# Eighteen Positions of Contact: Redesigning a Minibinder Against a Winged Helix-Turn-Helix Protein*(Please discard the title above, which is inaccurate; the document starts here.)*

# Redesigning a Minibinder Against a Winged Helix-Turn-Helix Regulator

The target is a winged helix-turn-helix transcriptional regulator from Candidatus Saccharibacteria bacterium.

Target sequence: MLDNLSEEELLIIHRGFYVFGDSTSLKILYELNKFGDKNFSDLRDHLNINPASLSKKLKVLIEVGLVVADRTHDNLRVFYSIGKHRRALRKFLESFEKISKQL

Starting binder sequence: MEKFTAMDFLDEQLEAAREFRKDGFFPSKEVYEFFLLFVLNLAMKVAEKLSGGKISGKEWYEKNRKEIEEKIEKLLNE

The structures described here, and every verdict that a change helped, hurt or made no difference, were computed, not measured.

## A16L

Affinity for the target after A16L was predicted to be much reduced, so the starting design remained the running best, the design on which each next change is made. Ala16 sits on the binder's helix 1, where it rested against the target's Lys91 and Phe92. With leucine, the model gave no interface reliable enough to read. A likely reason is size: the small alanine fits close to the target, and leucine is bulkier.

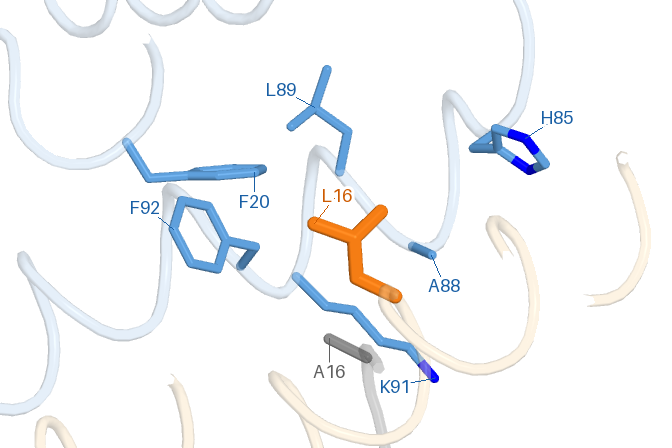
Close-up of A16L, with the old side chain in gray, the new one in orange and the target's Phe20, His85, Ala88, Leu89, Lys91 and Phe92 in blue. Here and below, any dashes link polar atoms that lie close in one sampled model; the discussion ignores those that don't recur across predictions.

## N41R

Binding of the binder after N41R was predicted to be on par with that of the running best, and the change was not kept. Asn41 lies on helix 2 and had no lasting contact with the target; neither did Arg41. Elsewhere, the binder's Phe20 gained contact with the target's Leu66, and its Phe38 with the target's Phe17, without a predicted benefit. A side chain that does not touch the target probably has little direct influence on binding.

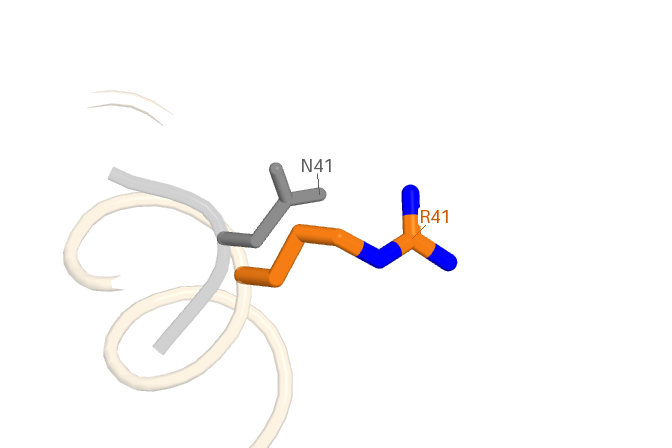
Close-up of N41R, with no target residue near enough to be drawn.

## K3R

By the predictions, K3R appeared to be neutral, and it was not carried forward. Lys3, in the loop before helix 1, only grazed the target's Gln102, and Arg3 did the same. The swap also keeps the positive charge, which probably helps explain why so little changed.

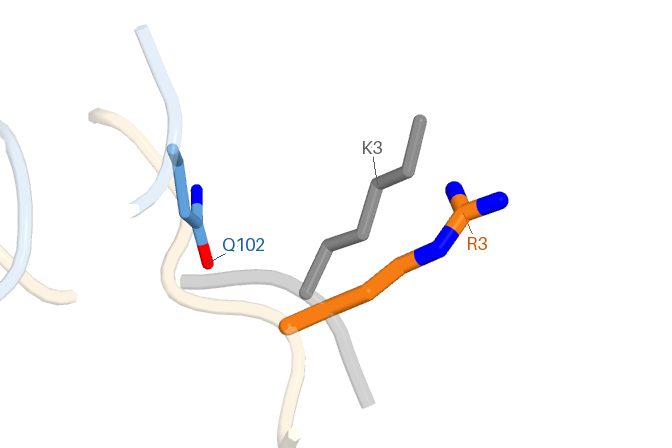
Close-up of K3R, with the target's Gln102.

## F34R

Judged against the running best, F34R was predicted to confer improved binding to the target, and it became the new running best. Phe34, on helix 2, had packed against the target's Leu2, Ile13 and Phe17. Arg34 gave up Leu2 but held on to Ile13 and Phe17, perhaps because its long side chain is partly hydrocarbon. Around it, the binder's Phe20 reached Leu66, Asp23 reached His85 and Pro27 reached Glu8, while Phe35 lost Phe92. These contacts do not settle which difference mattered most.

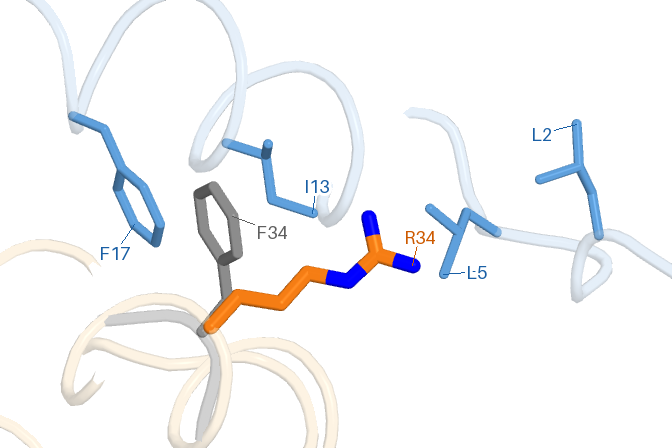
Close-up of F34R, with the target's Leu2, Leu5, Ile13 and Phe17.

## M7L

Bottom line on M7L: predicted binding unaffected, and the running best stood. Met7 is on helix 1 but had no steady contact with the target, and Leu7 made none either. One hydrophobic side chain replaced another away from the interface, so a neutral result is unsurprising.

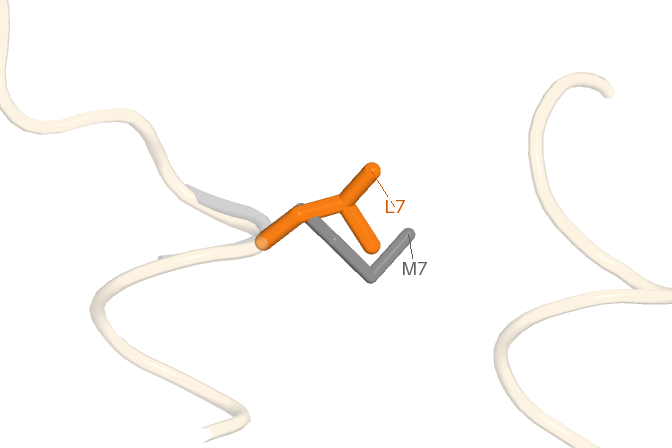
Close-up of M7L, with no target residue near enough to be drawn.

## F20N

Affinity for the target after F20N was predicted to be greatly reduced, and the change was dropped. The binder's Phe20, on helix 1, touched the target's own Phe20 along with Leu66, His85, Ala88 and Leu89. With asparagine, no trustworthy interface was modelled. The inference is that this largely hydrophobic pocket needs a large, apolar side chain, and asparagine is smaller and polar.

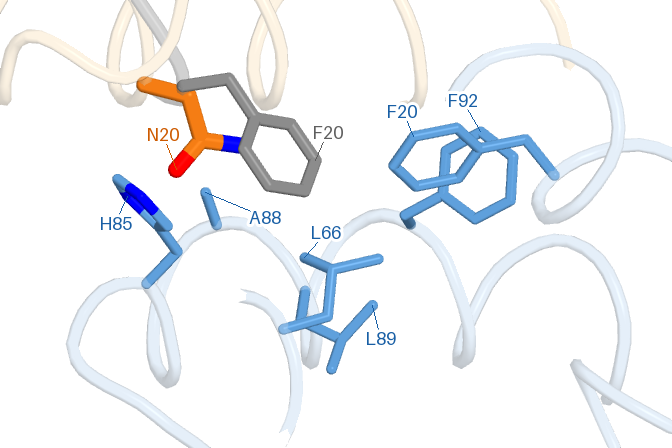
Close-up of F20N, the variant laid onto the earlier design's pose, with the target's Phe20, Leu66, His85, Ala88, Leu89 and Phe92.

## Q13V

Binding of the binder after Q13V was predicted to be better than that of the running best, so the change was carried forward. Gln13, on helix 1, had packed on the target's Phe92, while its side chain hydrogen-bonded to the backbone of Phe92 and to Ser95. Val13 lost both hydrogen bonds but kept the packing. Nearby, the binder's Val39 gained contact with Phe92, and Glu12 gained a hydrogen bond to Ser95, though Glu12 and Glu19 lost some packing on lysines. An apolar side chain probably suits the aromatic Phe92 better than a polar one.

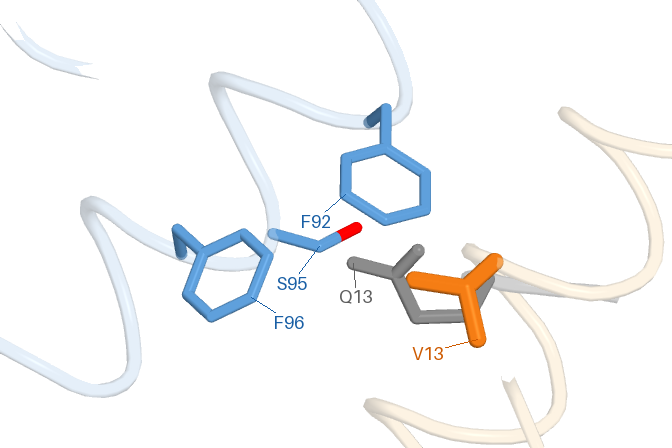
Close-up of Q13V, with the target's Phe92, Ser95 and Phe96.

## V39N

By the predictions, V39N appeared to compromise binding, and it was not kept. Val39, on helix 2, had packed against the target's Phe92; Asn39 scarcely met it. The binder's Phe4 also lost its contact with Ser95. Polar asparagine is probably a poorer partner for an aromatic ring than valine.

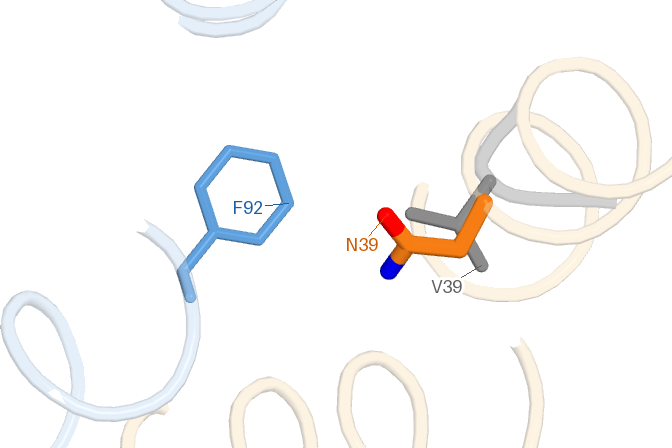
Close-up of V39N, with the target's Phe92.

## E15Y, P27W and R34L

Judged against the running best, E15Y, P27W and R34L together were predicted to confer far weaker binding to the target, and none was kept. On helix 1, Tyr15 kept Glu15's contact with the target's Lys91 and added a hydrogen bond to Arg87. In the loop between the helices, Trp27 kept Ile12 but lost Pro27's contacts with Glu8 and Glu9. On helix 2, Leu34 touched Ile13 and Phe17, just as Arg34 had. Elsewhere, Phe4, Phe25 and Val31 each lost a contact. Because the three changes came together, the fault cannot be pinned on any one of them.

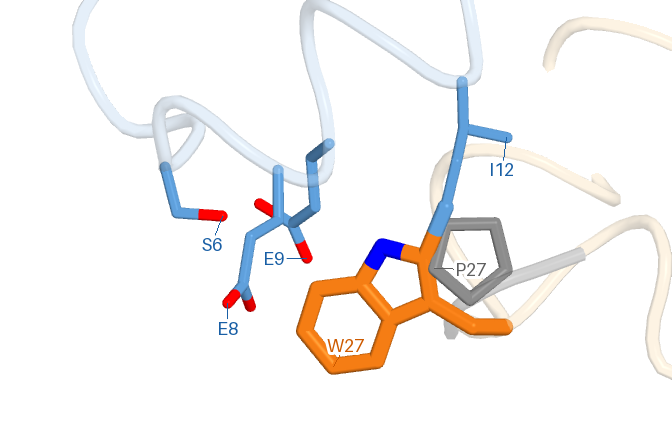
Close-up of P27W, with the target's Ser6, Glu8, Glu9 and Ile12.

## N41R in the F34R and Q13V background

Bottom line on N41R, now tried beside Arg34 and Val13: predicted binding unaffected, and the running best stayed in place. Position 41 on helix 2 again had no steady contact with the target, before or after. The same neutral verdict in two backgrounds fits a position that sits clear of the interface.

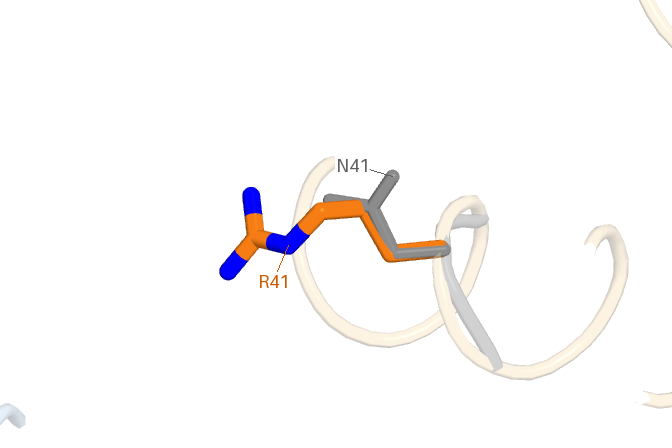
Close-up of N41R in the later background, with no target residue near enough to be drawn.

## F4N

Affinity for the target after F4N was predicted to be reduced, and the change was rejected. Phe4, in the loop before helix 1, had packed on the target's Ser95, Lys98 and Ile99, while its backbone hydrogen-bonded to Gln102. Asn4 kept none of this. The binder's Leu50 also shifted from Ile99 to Gln102. Losing a large hydrophobic side chain probably loosened this end of the binder.

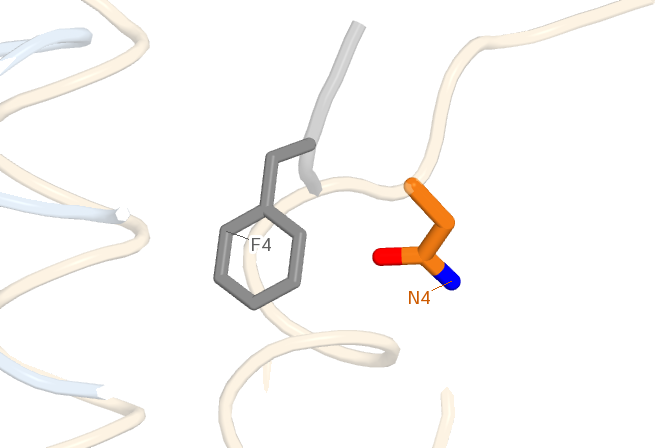
Close-up of F4N, the old binder laid onto the new pose, with no target residue near enough to be drawn.

## R65K

Binding of the binder after R65K was predicted to be on par with that of the running best, which was left unchanged. Arg65 is on helix 3 and, like Lys65 after it, had no steady contact with the target. The positive charge was preserved too. Phe4 lost its contact with Ser95, but without a predicted cost.

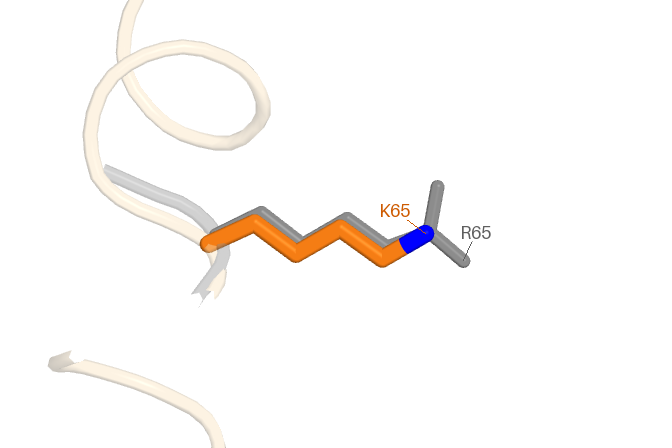
Close-up of R65K, with no target residue near enough to be drawn.

## P27K

By the predictions, P27K appeared to compromise binding severely, and it was discarded. Pro27, in the loop between the helices, had packed on the target's Glu8, Glu9 and Ile12. Lys27 held no steady contact with any of them, although its positive charge might have seemed a match for two glutamates. Phe25 also lost Ile12 and the target's Phe20. The likely lesson is that opposite charge did not make up for lost packing.

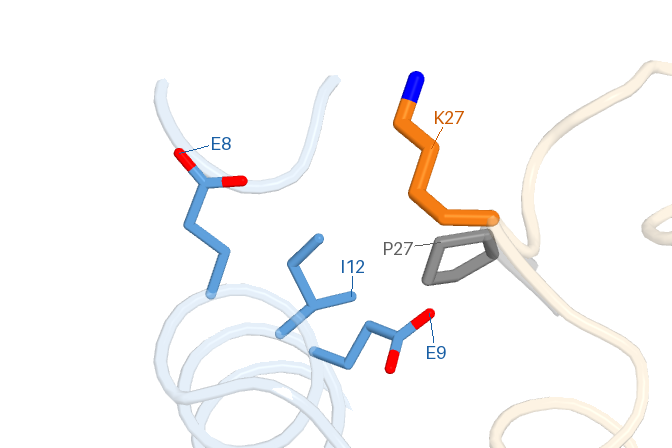
Close-up of P27K, with the target's Glu8, Glu9 and Ile12.

## E19K, F25W and F38S

Judged against the running best, E19K, F25W and F38S together were predicted to confer far poorer binding to the target, and all three were dropped. Glu19, on helix 1, had touched Ala88; Phe25, in the loop, had packed on Ile12, Phe20, Leu66 and His85; Phe38, on helix 2, had packed on Phe17 and Phe20, all on the target. The variant's modelled interface was too uncertain to interpret. The result cannot be divided among the three changes.

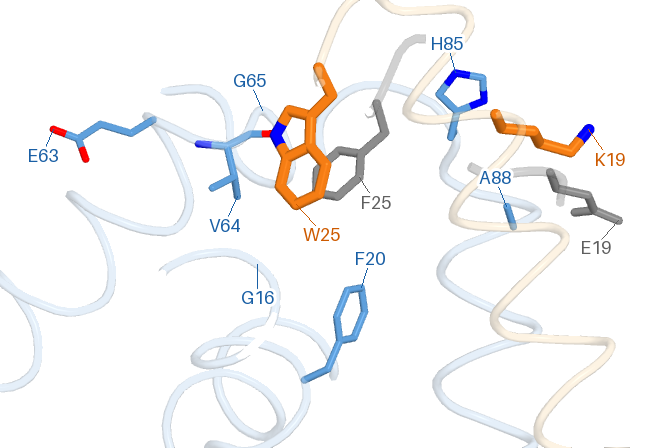
Close-up of F25W and E19K, with the target's Gly16, Phe20, Glu63, Val64, Gly65, His85 and Ala88.

## V46L

Bottom line on V46L: poorer predicted binding, and valine was retained. Val46, on helix 2, packed on the target's Ile99, and so did Leu46. The binder's Leu50 even gained contacts with Gln102 and Leu103. The contacts therefore do not explain the loss.

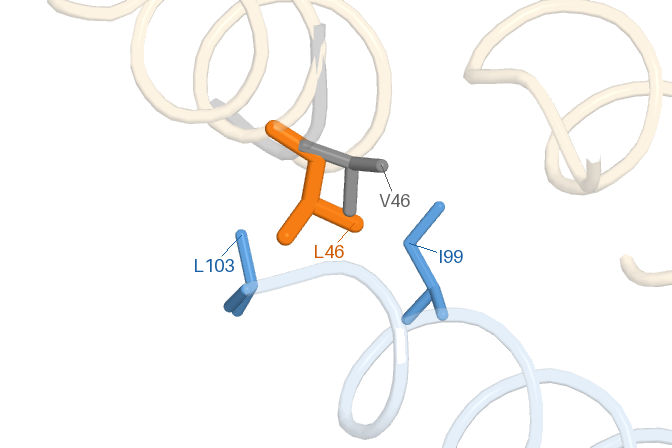
Close-up of V46L, with the target's Ile99 and Leu103.

## E12D, D23T and I55E

Affinity for the target after E12D, D23T and I55E together was predicted to be improved, and all three were carried forward. On helix 1, Glu12 had formed a salt bridge with the target's Lys98 and a hydrogen bond to Ser95; Asp12 kept both and added a salt bridge with Lys91. At the end of that helix, Asp23 had packed on His85, and Thr23 hydrogen-bonded to it. Position 55, in a later loop, had no steady contact either way. The added charge pairing is a plausible contributor, but the changes were not tested separately.

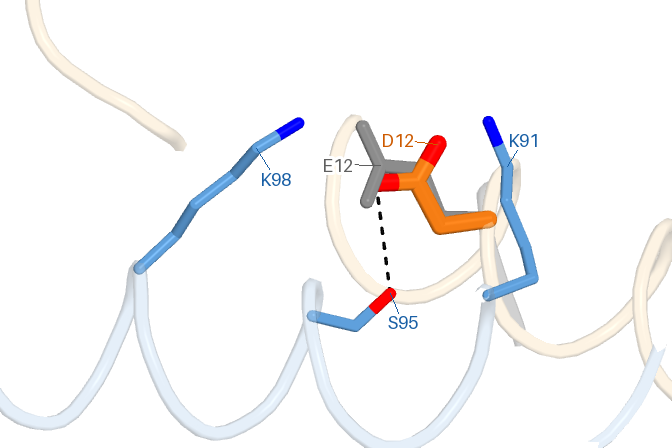
Close-up of E12D, with the target's Lys91, Ser95 and Lys98.

## V39Q

Binding of the binder after V39Q was predicted to be far worse than that of the running best, and valine stayed. Val39, on helix 2, had packed on the target's Phe92, which Gln39 hardly reached. Phe35 lost Phe92 as well, and Asp12 lost its hydrogen bond to Ser95. As with asparagine here, a polar side chain was probably a poor match for the aromatic ring.

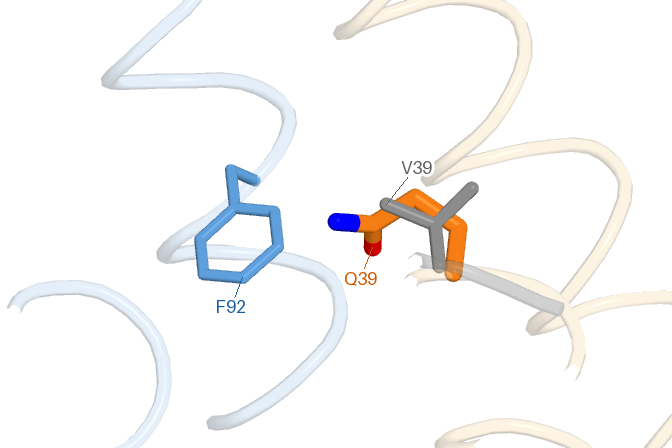
Close-up of V39Q, with the target's Phe92.

## S28T

By the predictions, S28T appeared to compromise binding severely, and it was not kept. Ser28, in the loop between the helices, had hydrogen-bonded to the target's Glu9. Thr28 lost that bond and merely brushed Leu5. Asp12, Phe25 and Pro27 also lost contacts with Ser95, Ile12 and Glu8, respectively. Threonine still has a hydroxyl group, so its extra bulk may be what disturbed the fit.

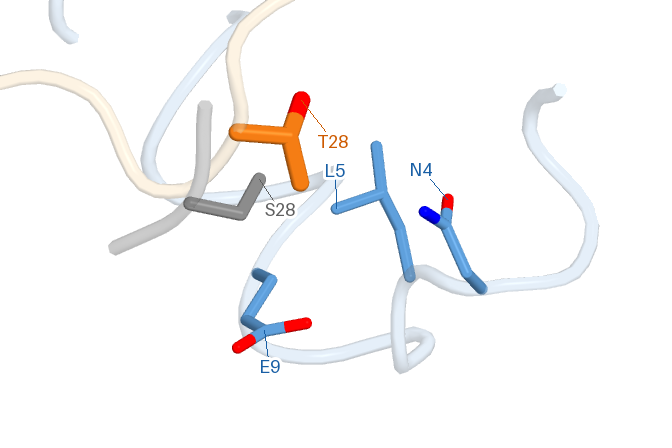
Close-up of S28T, with the target's Asn4, Leu5 and Glu9.

## The final design

The overall best was the variant that combined F34R and Q13V with E12D, D23T and I55E. It was predicted to bind far better than the starting design.

Final binder sequence: MEKFTAMDFLDDVLEAAREFRKTGFFPSKEVYERFLLFVLNLAMKVAEKLSGGKESGKEWYEKNRKEIEEKIEKLLNE

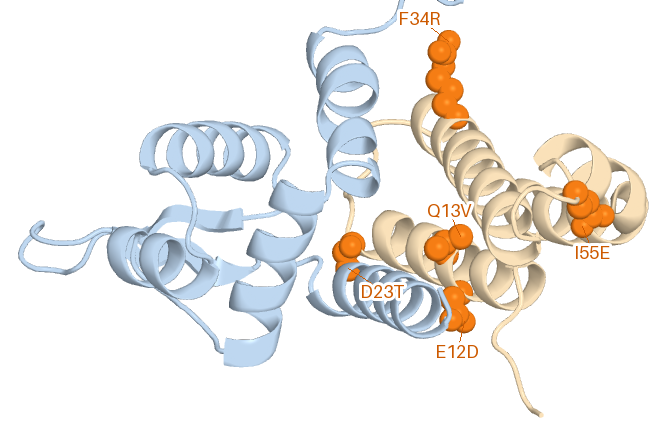
The whole final complex, with the target in pale blue, the binder in pale orange and the side chains that differ from the start as orange spheres.

## What this target wants from a binder

The predictions favor a hydrophobic core around the target's Phe92 and Phe20. At binder positions 13 and 39, valine did better than the polar side chains tried. Position 20 favors phenylalanine over asparagine, and position 16 favors a small alanine over leucine. Phe4 and Val46 cover the far end of the site, near Ile99, and their replacements by asparagine and leucine were both predicted to be worse.

The loop between the helices appears sensitive. Proline at 27 and serine at 28 are favored: lysine at 27 and threonine at 28 each did much worse alone, while tryptophan at 27 failed only in company. Phe25 and Phe38 make many hydrophobic contacts, but they were changed only as part of a group, so their individual importance remains an inference.

Charge seems most useful where it meets a partner without costing good packing. An acidic side chain at 12 can pair with Lys91 and Lys98, and aspartate there belonged to an improved group. Arginine at 34 was favored over phenylalanine; leucine there was tried only within a losing group. Positions 3, 7, 41 and 65 tolerated the changes tried, offering freedom but no predicted gain.

What the predictions advise against is polar side chains facing Phe92, extra bulk at 16 or 28, and giving up the packing of Pro27 in the hope that charge will replace it.